Mutations in a nanobody against Suttonella indologenes [ribosomal protein bS18]-alanine N-acetyltransferase

The surface covered by the binder is a stretch of β-strands and adjoining loops on the target, [ribosomal protein bS18]-alanine N-acetyltransferase from Suttonella indologenes. It mixes acidic, basic and hydrophobic side chains. All structures and binding effects described here come from computation, and none has been measured in a laboratory.

Target sequence: MQVQALAVEAQVYSPQAADALAAIWEDGILLAFACWRSVLDEAELLAIAVAPICRGKGLGKRLLSQLIALWQAQALKIIFLEVREHNLIAQSVYKHCGFREIGRRHAYYPPLRNEIEREDAVLMQKEC

Starting nanobody (VHH) sequence: EVQLVESGGGLVQAGGSLRLSCVASGIPLSSPYMAWYRQPPGNERDWVATIRIGGTDYADSVKGRFTVSRDNAKNTLYLQMNSLEPEDTATYYCWDAKREIWGQGTLVTVSS

Folding the sequences together gives this model.
Amino acid sequence: MQVQALAVEAQVYSPQAADALAAIWEDGILLAFACWRSVLDEAELLAIAVAPICRGKGLGKRLLSQLIALWQAQALKIIFLEVREHNLIAQSVYKHCGFREIGRRHAYYPPLRNEIEREDAVLMQKEC
Amino acid sequence: EVQLVESGGGLVQAGGSLRLSCVASGIPLSSPYMAWYRQPPGNERDWVATIRIGGTDYADSVKGRFTVSRDNAKNTLYLQMNSLEPEDTATYYCWDAKREIWGQGTLVTVSS
């Protein structure tokens, strides 16, 4: 419930029952979550979000770093993700964690709140 | 060497259907993340549909009419195209994200 609410607020994919999920909680309050799926030795990060009151403090990068360590321990070989082309902060975090751009999908994302135009998706991957 | 080979294109009347196939050659199964793109005559290649671990996604212009699927045992990606319109006329390409390779393309012509 808090996870679904944060996903809607952050305008990211909402986790489904089959997804793997990691979350950071403090005193019953959701601070951040990530969800992914894996098949064989590959995985896709489907969403990662940080509660508004915790943004700008590096929590998303720390969660992602912990997940990468987990995925490496599980012997995953490649991780995919998609991100809005204008989300340069997230892209920088992903690049710092070893992801690189490998493709784009034109006009994939609907406009953000108060915007008119659709936005490309940037596909990134990391080899473990 | 890994290659992607598309087939199933051709001439079809508006309202008709076609099923495209993309066969991956080589021993390893293709990446879970694959896509279809199309290049209309005189235009740039544009995204059509994606199949990935998280599910399937479609461009708004084809949603409800096209279905992407795969048969991993046959190393084949499919694009079922229904209710075809003249604006669907294009060369259709498959793409493998892991290997960053494209197929040669298959031409679909939809006549009115």

Numbering is sequential along each chain and follows no antibody scheme. Every mutation is in the binder, and each candidate is built on and compared with the current lead, the best design up to that point. The first lead is the starting nanobody, which has no reliably modelled position on the target, so its contacts cannot be assigned.

(1) I53V shortens a branched hydrophobic side chain in CDR2 by one carbon. The candidate is predicted to bind worse than the starting nanobody. Its placement is also uncertain, so no lost contact can be identified.

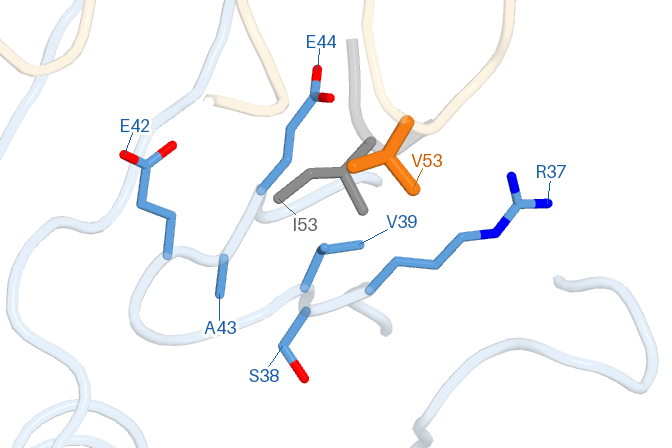
I53V near target R37, S38, V39 and E44; in all close-ups the old side chain is gray, the new one orange and target residues blue. These views use one predicted model apiece and draw its polar contacts as dashes; the text follows the consensus of the predictions, so the two can differ.

(2) A97L replaces a methyl group in CDR3 with a bulkier hydrophobic side chain. The mutation is predicted to be deleterious. The complex remains poorly defined, and whether leucine is too large here cannot be established.

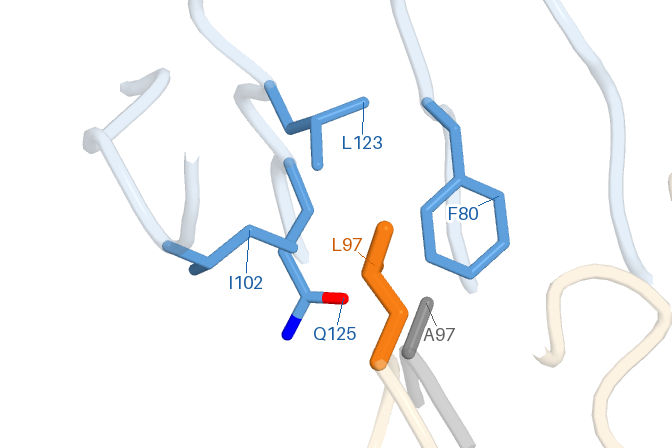
A97L with target F80, I102, L123 and Q125.

(3) Y33D exchanges an aromatic ring in CDR1 for an acid, while in CDR2 I53N adds polarity and D57F replaces an acid with a ring. This candidate is inferior by the score. No dependable binding mode emerges, and the three effects cannot be separated.

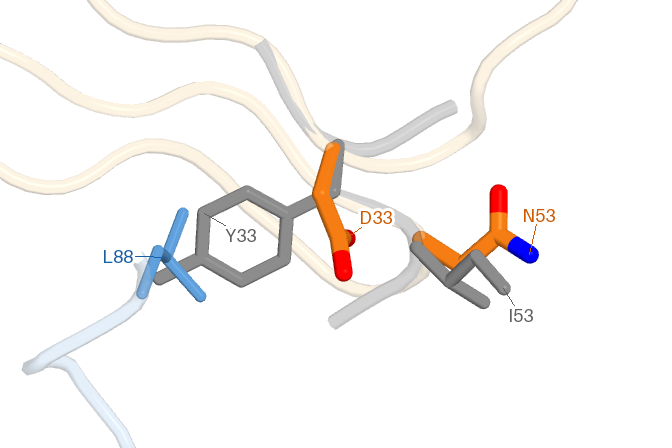
I53N and Y33D with target L88, the old binder laid onto the new pose.

(4) W95L trades a large indole ring at the base of CDR3 for a smaller aliphatic group. Predicted binding is worse. Reduced hydrophobic surface is a possible cause, but the model is too uncertain to show it.

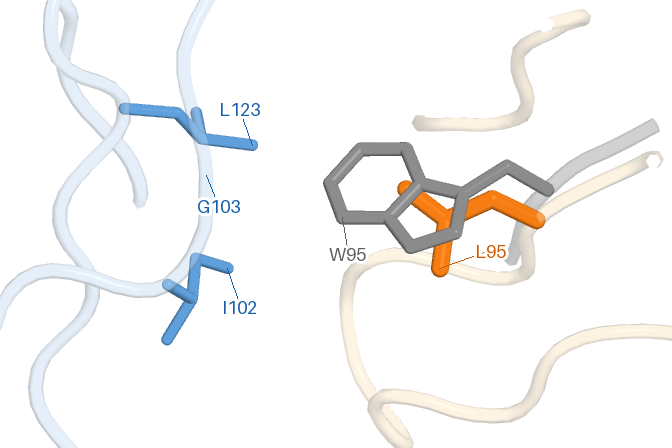
W95L with target I102, G103 and L123.

(5) R52K keeps a positive charge in CDR2 but carries it on an amine instead of a guanidinium group. The change is predicted to be neutral. The nanobody still has no settled position, and the lead is unchanged.

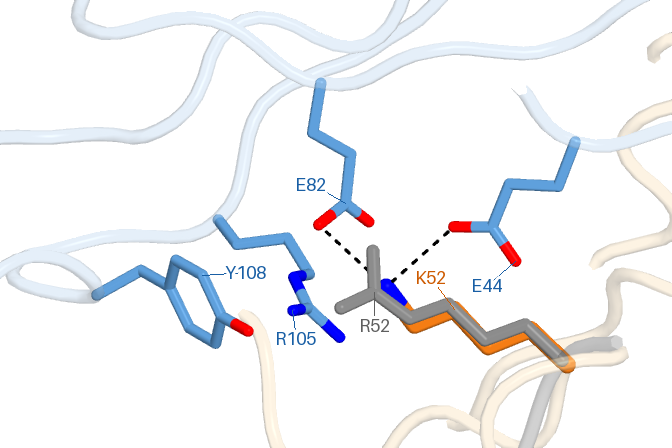
R52K with target E44, E82, R105 and Y108.

(6) D57E lengthens an acidic CDR2 side chain by one methylene. By the score, the candidate is inferior to the starting nanobody. Neither has trustworthy contacts that could explain the difference.

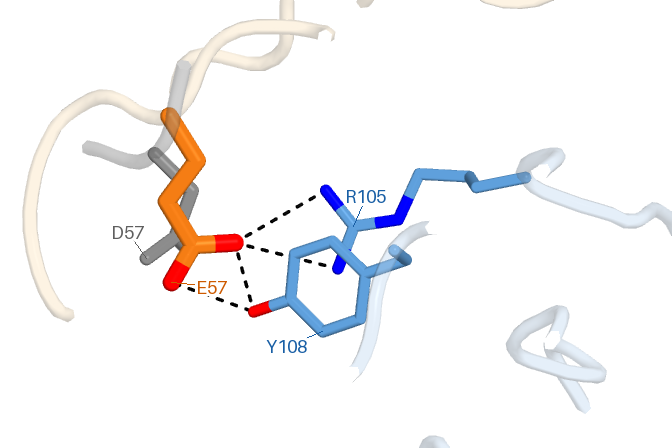
D57E with target R105 and Y108.

(7) W95I places a β-branched aliphatic residue at the CDR3 tryptophan position. It is predicted to be deleterious, with the docking still unresolved. Together with W95L, this suggests that hydrophobicity alone does not substitute for the large ring.

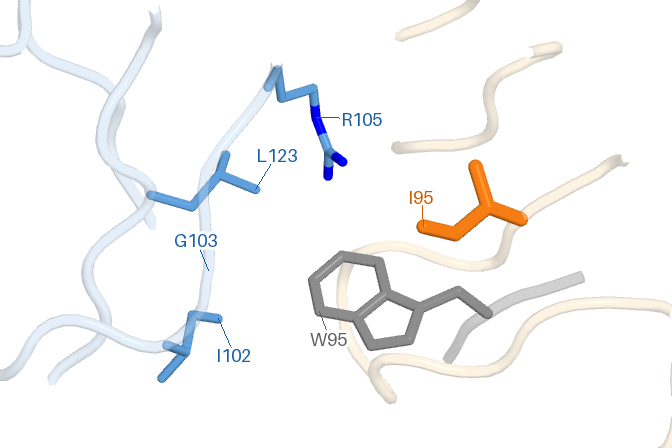
W95I with target I102, G103, R105 and L123.

(8) K98R exchanges one basic side chain for another in CDR3. The candidate is predicted to bind far better and becomes the current lead. The nanobody now adopts a well-defined position, in which R98 forms salt bridges with target D41 and E42 and lies against target E42 and I78. Since the charge is unchanged, the likely advantage is the longer reach and broad, flat guanidinium group of arginine, which can span neighbouring carboxylates.

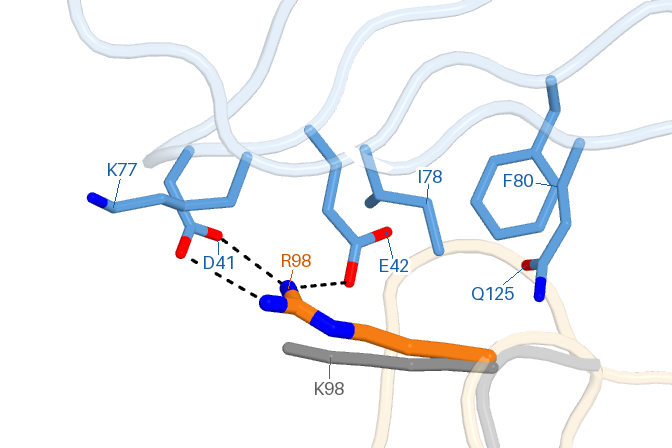
K98R with target D41, E42, I78 and F80.

(9) R52N alters a CDR2 arginine that, in the new lead, rests against target E44, forms a salt bridge with it and hydrogen-bonds to target Y108. The result is inferior by the score. Asparagine retains only a hydrogen bond to E44, suggesting that a short, neutral amide is a poor replacement for a long cation beside this acid.

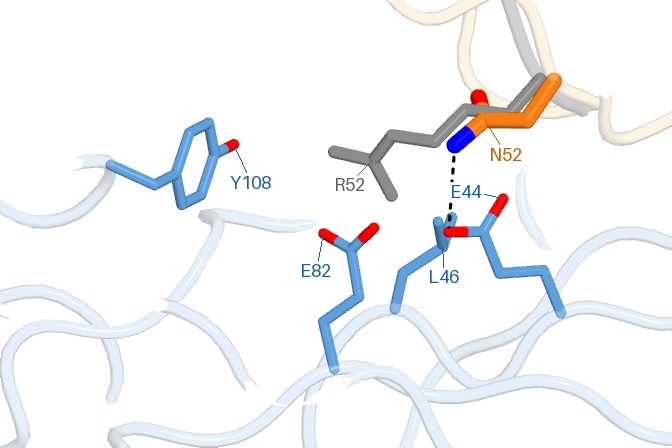
R52N with target E44, E82 and Y108.

(10) L29I and Y33Q in CDR1 are combined with W95Y in CDR3. In the lead, L29 has no persistent target contact, Y33 lies against target F80 and L123 and hydrogen-bonds to target E82, and W95 covers target I102 and L123. Predicted binding is far worse. The defined binding mode disappears, plausibly because both rings on the hydrophobic patch are altered, although no single mutation can be blamed.

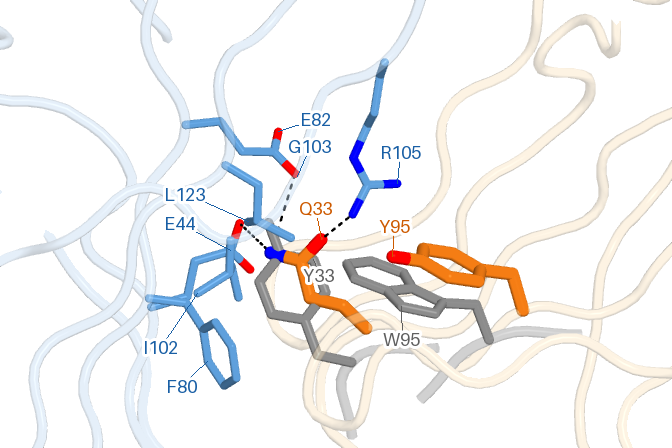
Y33Q and W95Y with target F80, E82, I102 and L123.

(11) D57S removes a CDR2 carboxylate that hydrogen-bonds to and rests against target Y108. The mutation is predicted to be deleterious in this lead. Serine only grazes target R105 and Y108, while binder Y33 gains contact with R105. The weakened hold on Y108 may account for the decline.

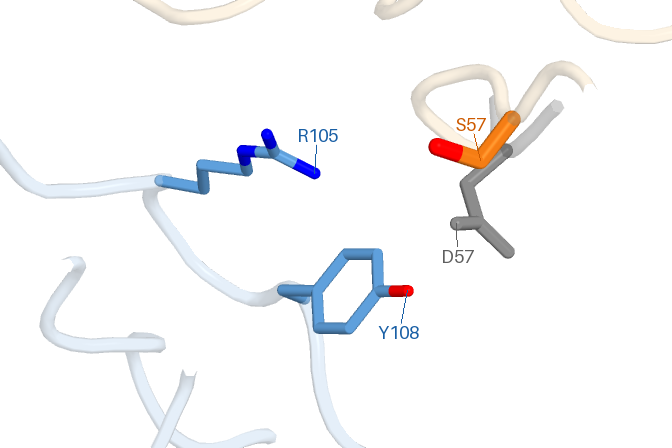
D57S with target R105 and Y108.

(12) R52L puts a hydrophobic side chain in place of the arginine that pairs with target E44 and hydrogen-bonds to target Y108. This candidate is far inferior by the score. It can no longer be placed reliably. Leucine offers E44 neither a charge nor a hydrogen bond, which may be why it fares worse than asparagine.

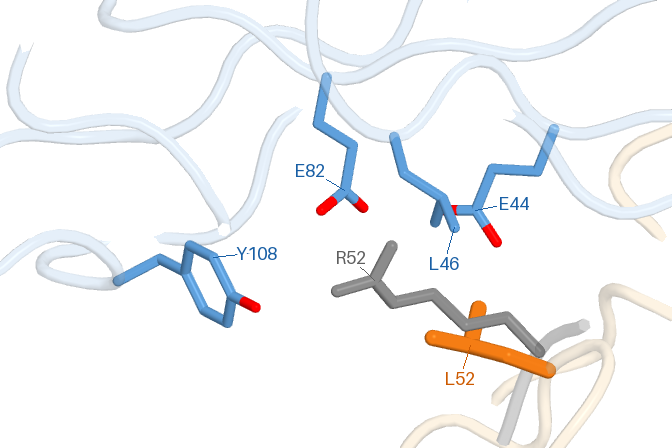
R52L with target E44, L46, E82 and Y108.

(13) P32S, R52K and E100Q change one residue in each CDR. In the lead, P32 sits against target V39 and E42, R52 engages target E44 and Y108, and binder E100 forms a salt bridge with target R100 and touches target I102. The combination is predicted to be beneficial and becomes the current lead. S32 hydrogen-bonds to E42 through both backbone and side chain, which proline cannot do. K52 keeps the E44 salt bridge but loses the bond to Y108 and approaches the like-charged target R105. Q100 hydrogen-bonds to R100 and stays against I102, and binder Y33 now also presses on target E82. The new bonds to E42 are a plausible source of the gain, but P32S is not tested alone.

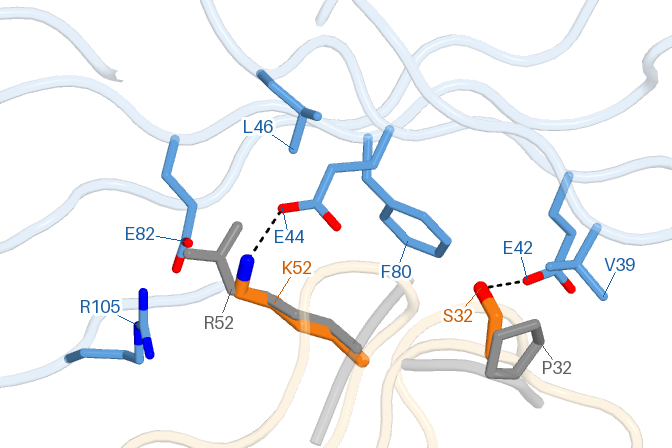
R52K and P32S with target V39, E42, E44 and R105.

(14) Q100E restores the CDR3 acid where glutamine hydrogen-bonds to target R100 and touches target I102. The predicted effect is neutral, and the lead keeps Q100. The salt bridge returns and the I102 contact persists. Charge here thus appears to matter little, and the preceding gain probably comes from P32S, R52K or both.

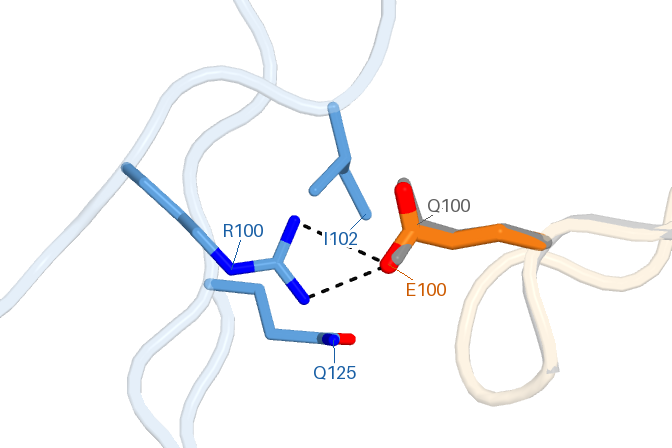
Q100E with target R100, I102 and Q125.

(15) I53N, D57E and R98Y are introduced together. In the lead, I53 nestles among target R37, S38, V39, A43 and E44. D57 contacts target R105 and Y108, with a salt bridge to the former and a hydrogen bond to the latter, and R98 bridges target D41 and E42. The candidate is predicted to bind far worse. No reliable complex remains. Tyrosine cannot supply the salt bridges of R98, but either CDR2 mutation may also contribute.

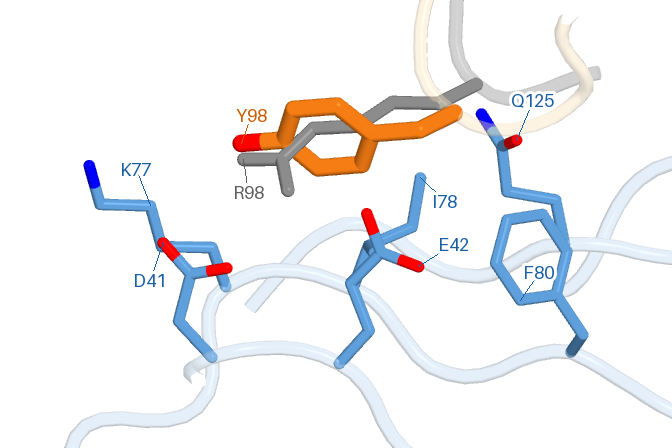
R98Y with target D41, E42, K77 and I78.

(16) T50N and K52Q in CDR2 accompany R98S in CDR3. T50 only brushes target R105, whereas K52 pairs with target E44 and R98 with target D41 and E42. The set is predicted to be strongly deleterious. The binding mode again becomes indeterminate, consistent with removing both cations from the acidic patch, though the individual effects are unresolved.

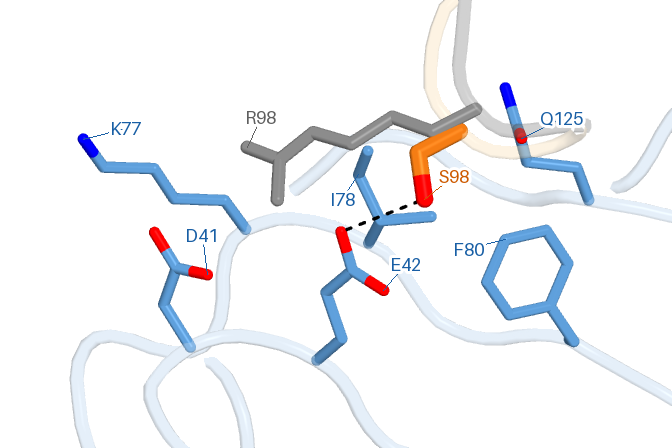
R98S with target D41, E42, I78 and F80.

(17) D57S is now made in the lead carrying S32, K52 and Q100, where the aspartate forms a salt bridge with target R105 and a hydrogen bond with target Y108. The candidate is superior by the score and becomes the current lead. Serine hydrogen-bonds to R105 and lies against Y108. Elsewhere, binder S31 gains a hydrogen bond to target E42, and binder K63 comes near the like-charged target R118. The same mutation is predicted to be deleterious in candidate 11, so its value depends on context. The altered neighbours, perhaps K52, may let serine make contacts it could not make before.

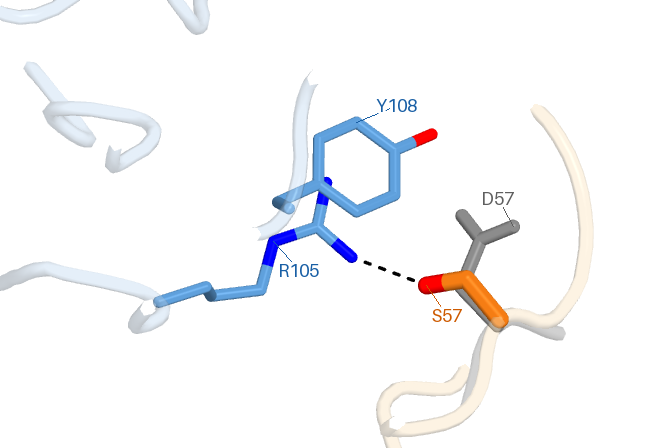
D57S with target R105 and Y108.

(18) S32E replaces the CDR1 serine that rests against target E42 and hydrogen-bonds to it through backbone and hydroxyl. Predicted binding is far worse. Glutamate keeps the backbone bond and touches target V39 and E42, but the side-chain bond is lost, as is the bond from binder S31 to E42. Binder I53 shifts from target E44 to E42, T50 gains a hydrogen bond to target R105, and K52 moves away from R105. Proline is tolerated here without a hydroxyl, so the likelier cause is a larger, negative side chain beside an acid.

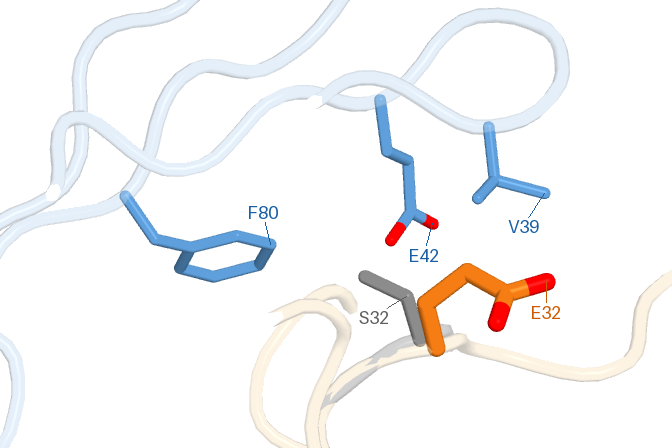
S32E with target V39, E42 and F80.

The best design overall is candidate 17, which carries P32S, R52K, D57S, K98R and E100Q. It is predicted to bind far better than the starting nanobody, and its interface is modelled with confidence.

Final sequence: EVQLVESGGGLVQAGGSLRLSCVASGIPLSSSYMAWYRQPPGNERDWVATIKIGGTSYADSVKGRFTVSRDNAKNTLYLQMNSLEPEDTATYYCWDARRQIWGQGTLVTVSS

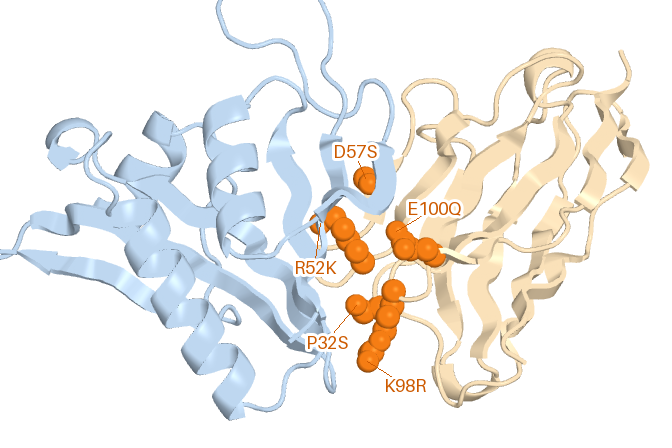
The whole final complex, with the target pale blue, the binder pale orange and side chains that differ from the start as orange spheres.

The predictions favor, above all, cations and hydrogen-bond donors facing the target's acidic residues. Arginine at binder position 98, bridging target D41 and E42, is the clearest preference. Position 52 needs a long basic side chain for target E44, and in the final model K52 also pairs with target E82. Binder S31 and S32 supply small donors to target E42.

The hydrophobic patch of target F80, I102 and L123 is covered by binder Y33, W95 and A97, while binder I53 fits against the strands around target V39. The predictions favor keeping these residues, although the single mutations at 53, 95 and 97 are tested only in the poorly placed starting design. Binder W47, T50 and S57 meet target R105 or Y108, with serine at 57 favored only alongside the mutations of candidate 13. Framework Y37 hydrogen-bonds to the backbone of target R104, and framework D60 pairs with target R118, but neither is varied. Binder position 100 accepts glutamine or glutamate.

The predictions argue against an acid at binder position 32, an uncharged residue at 52, replacing the arginine at 98, and shrinking the aromatic side chains over the hydrophobic patch.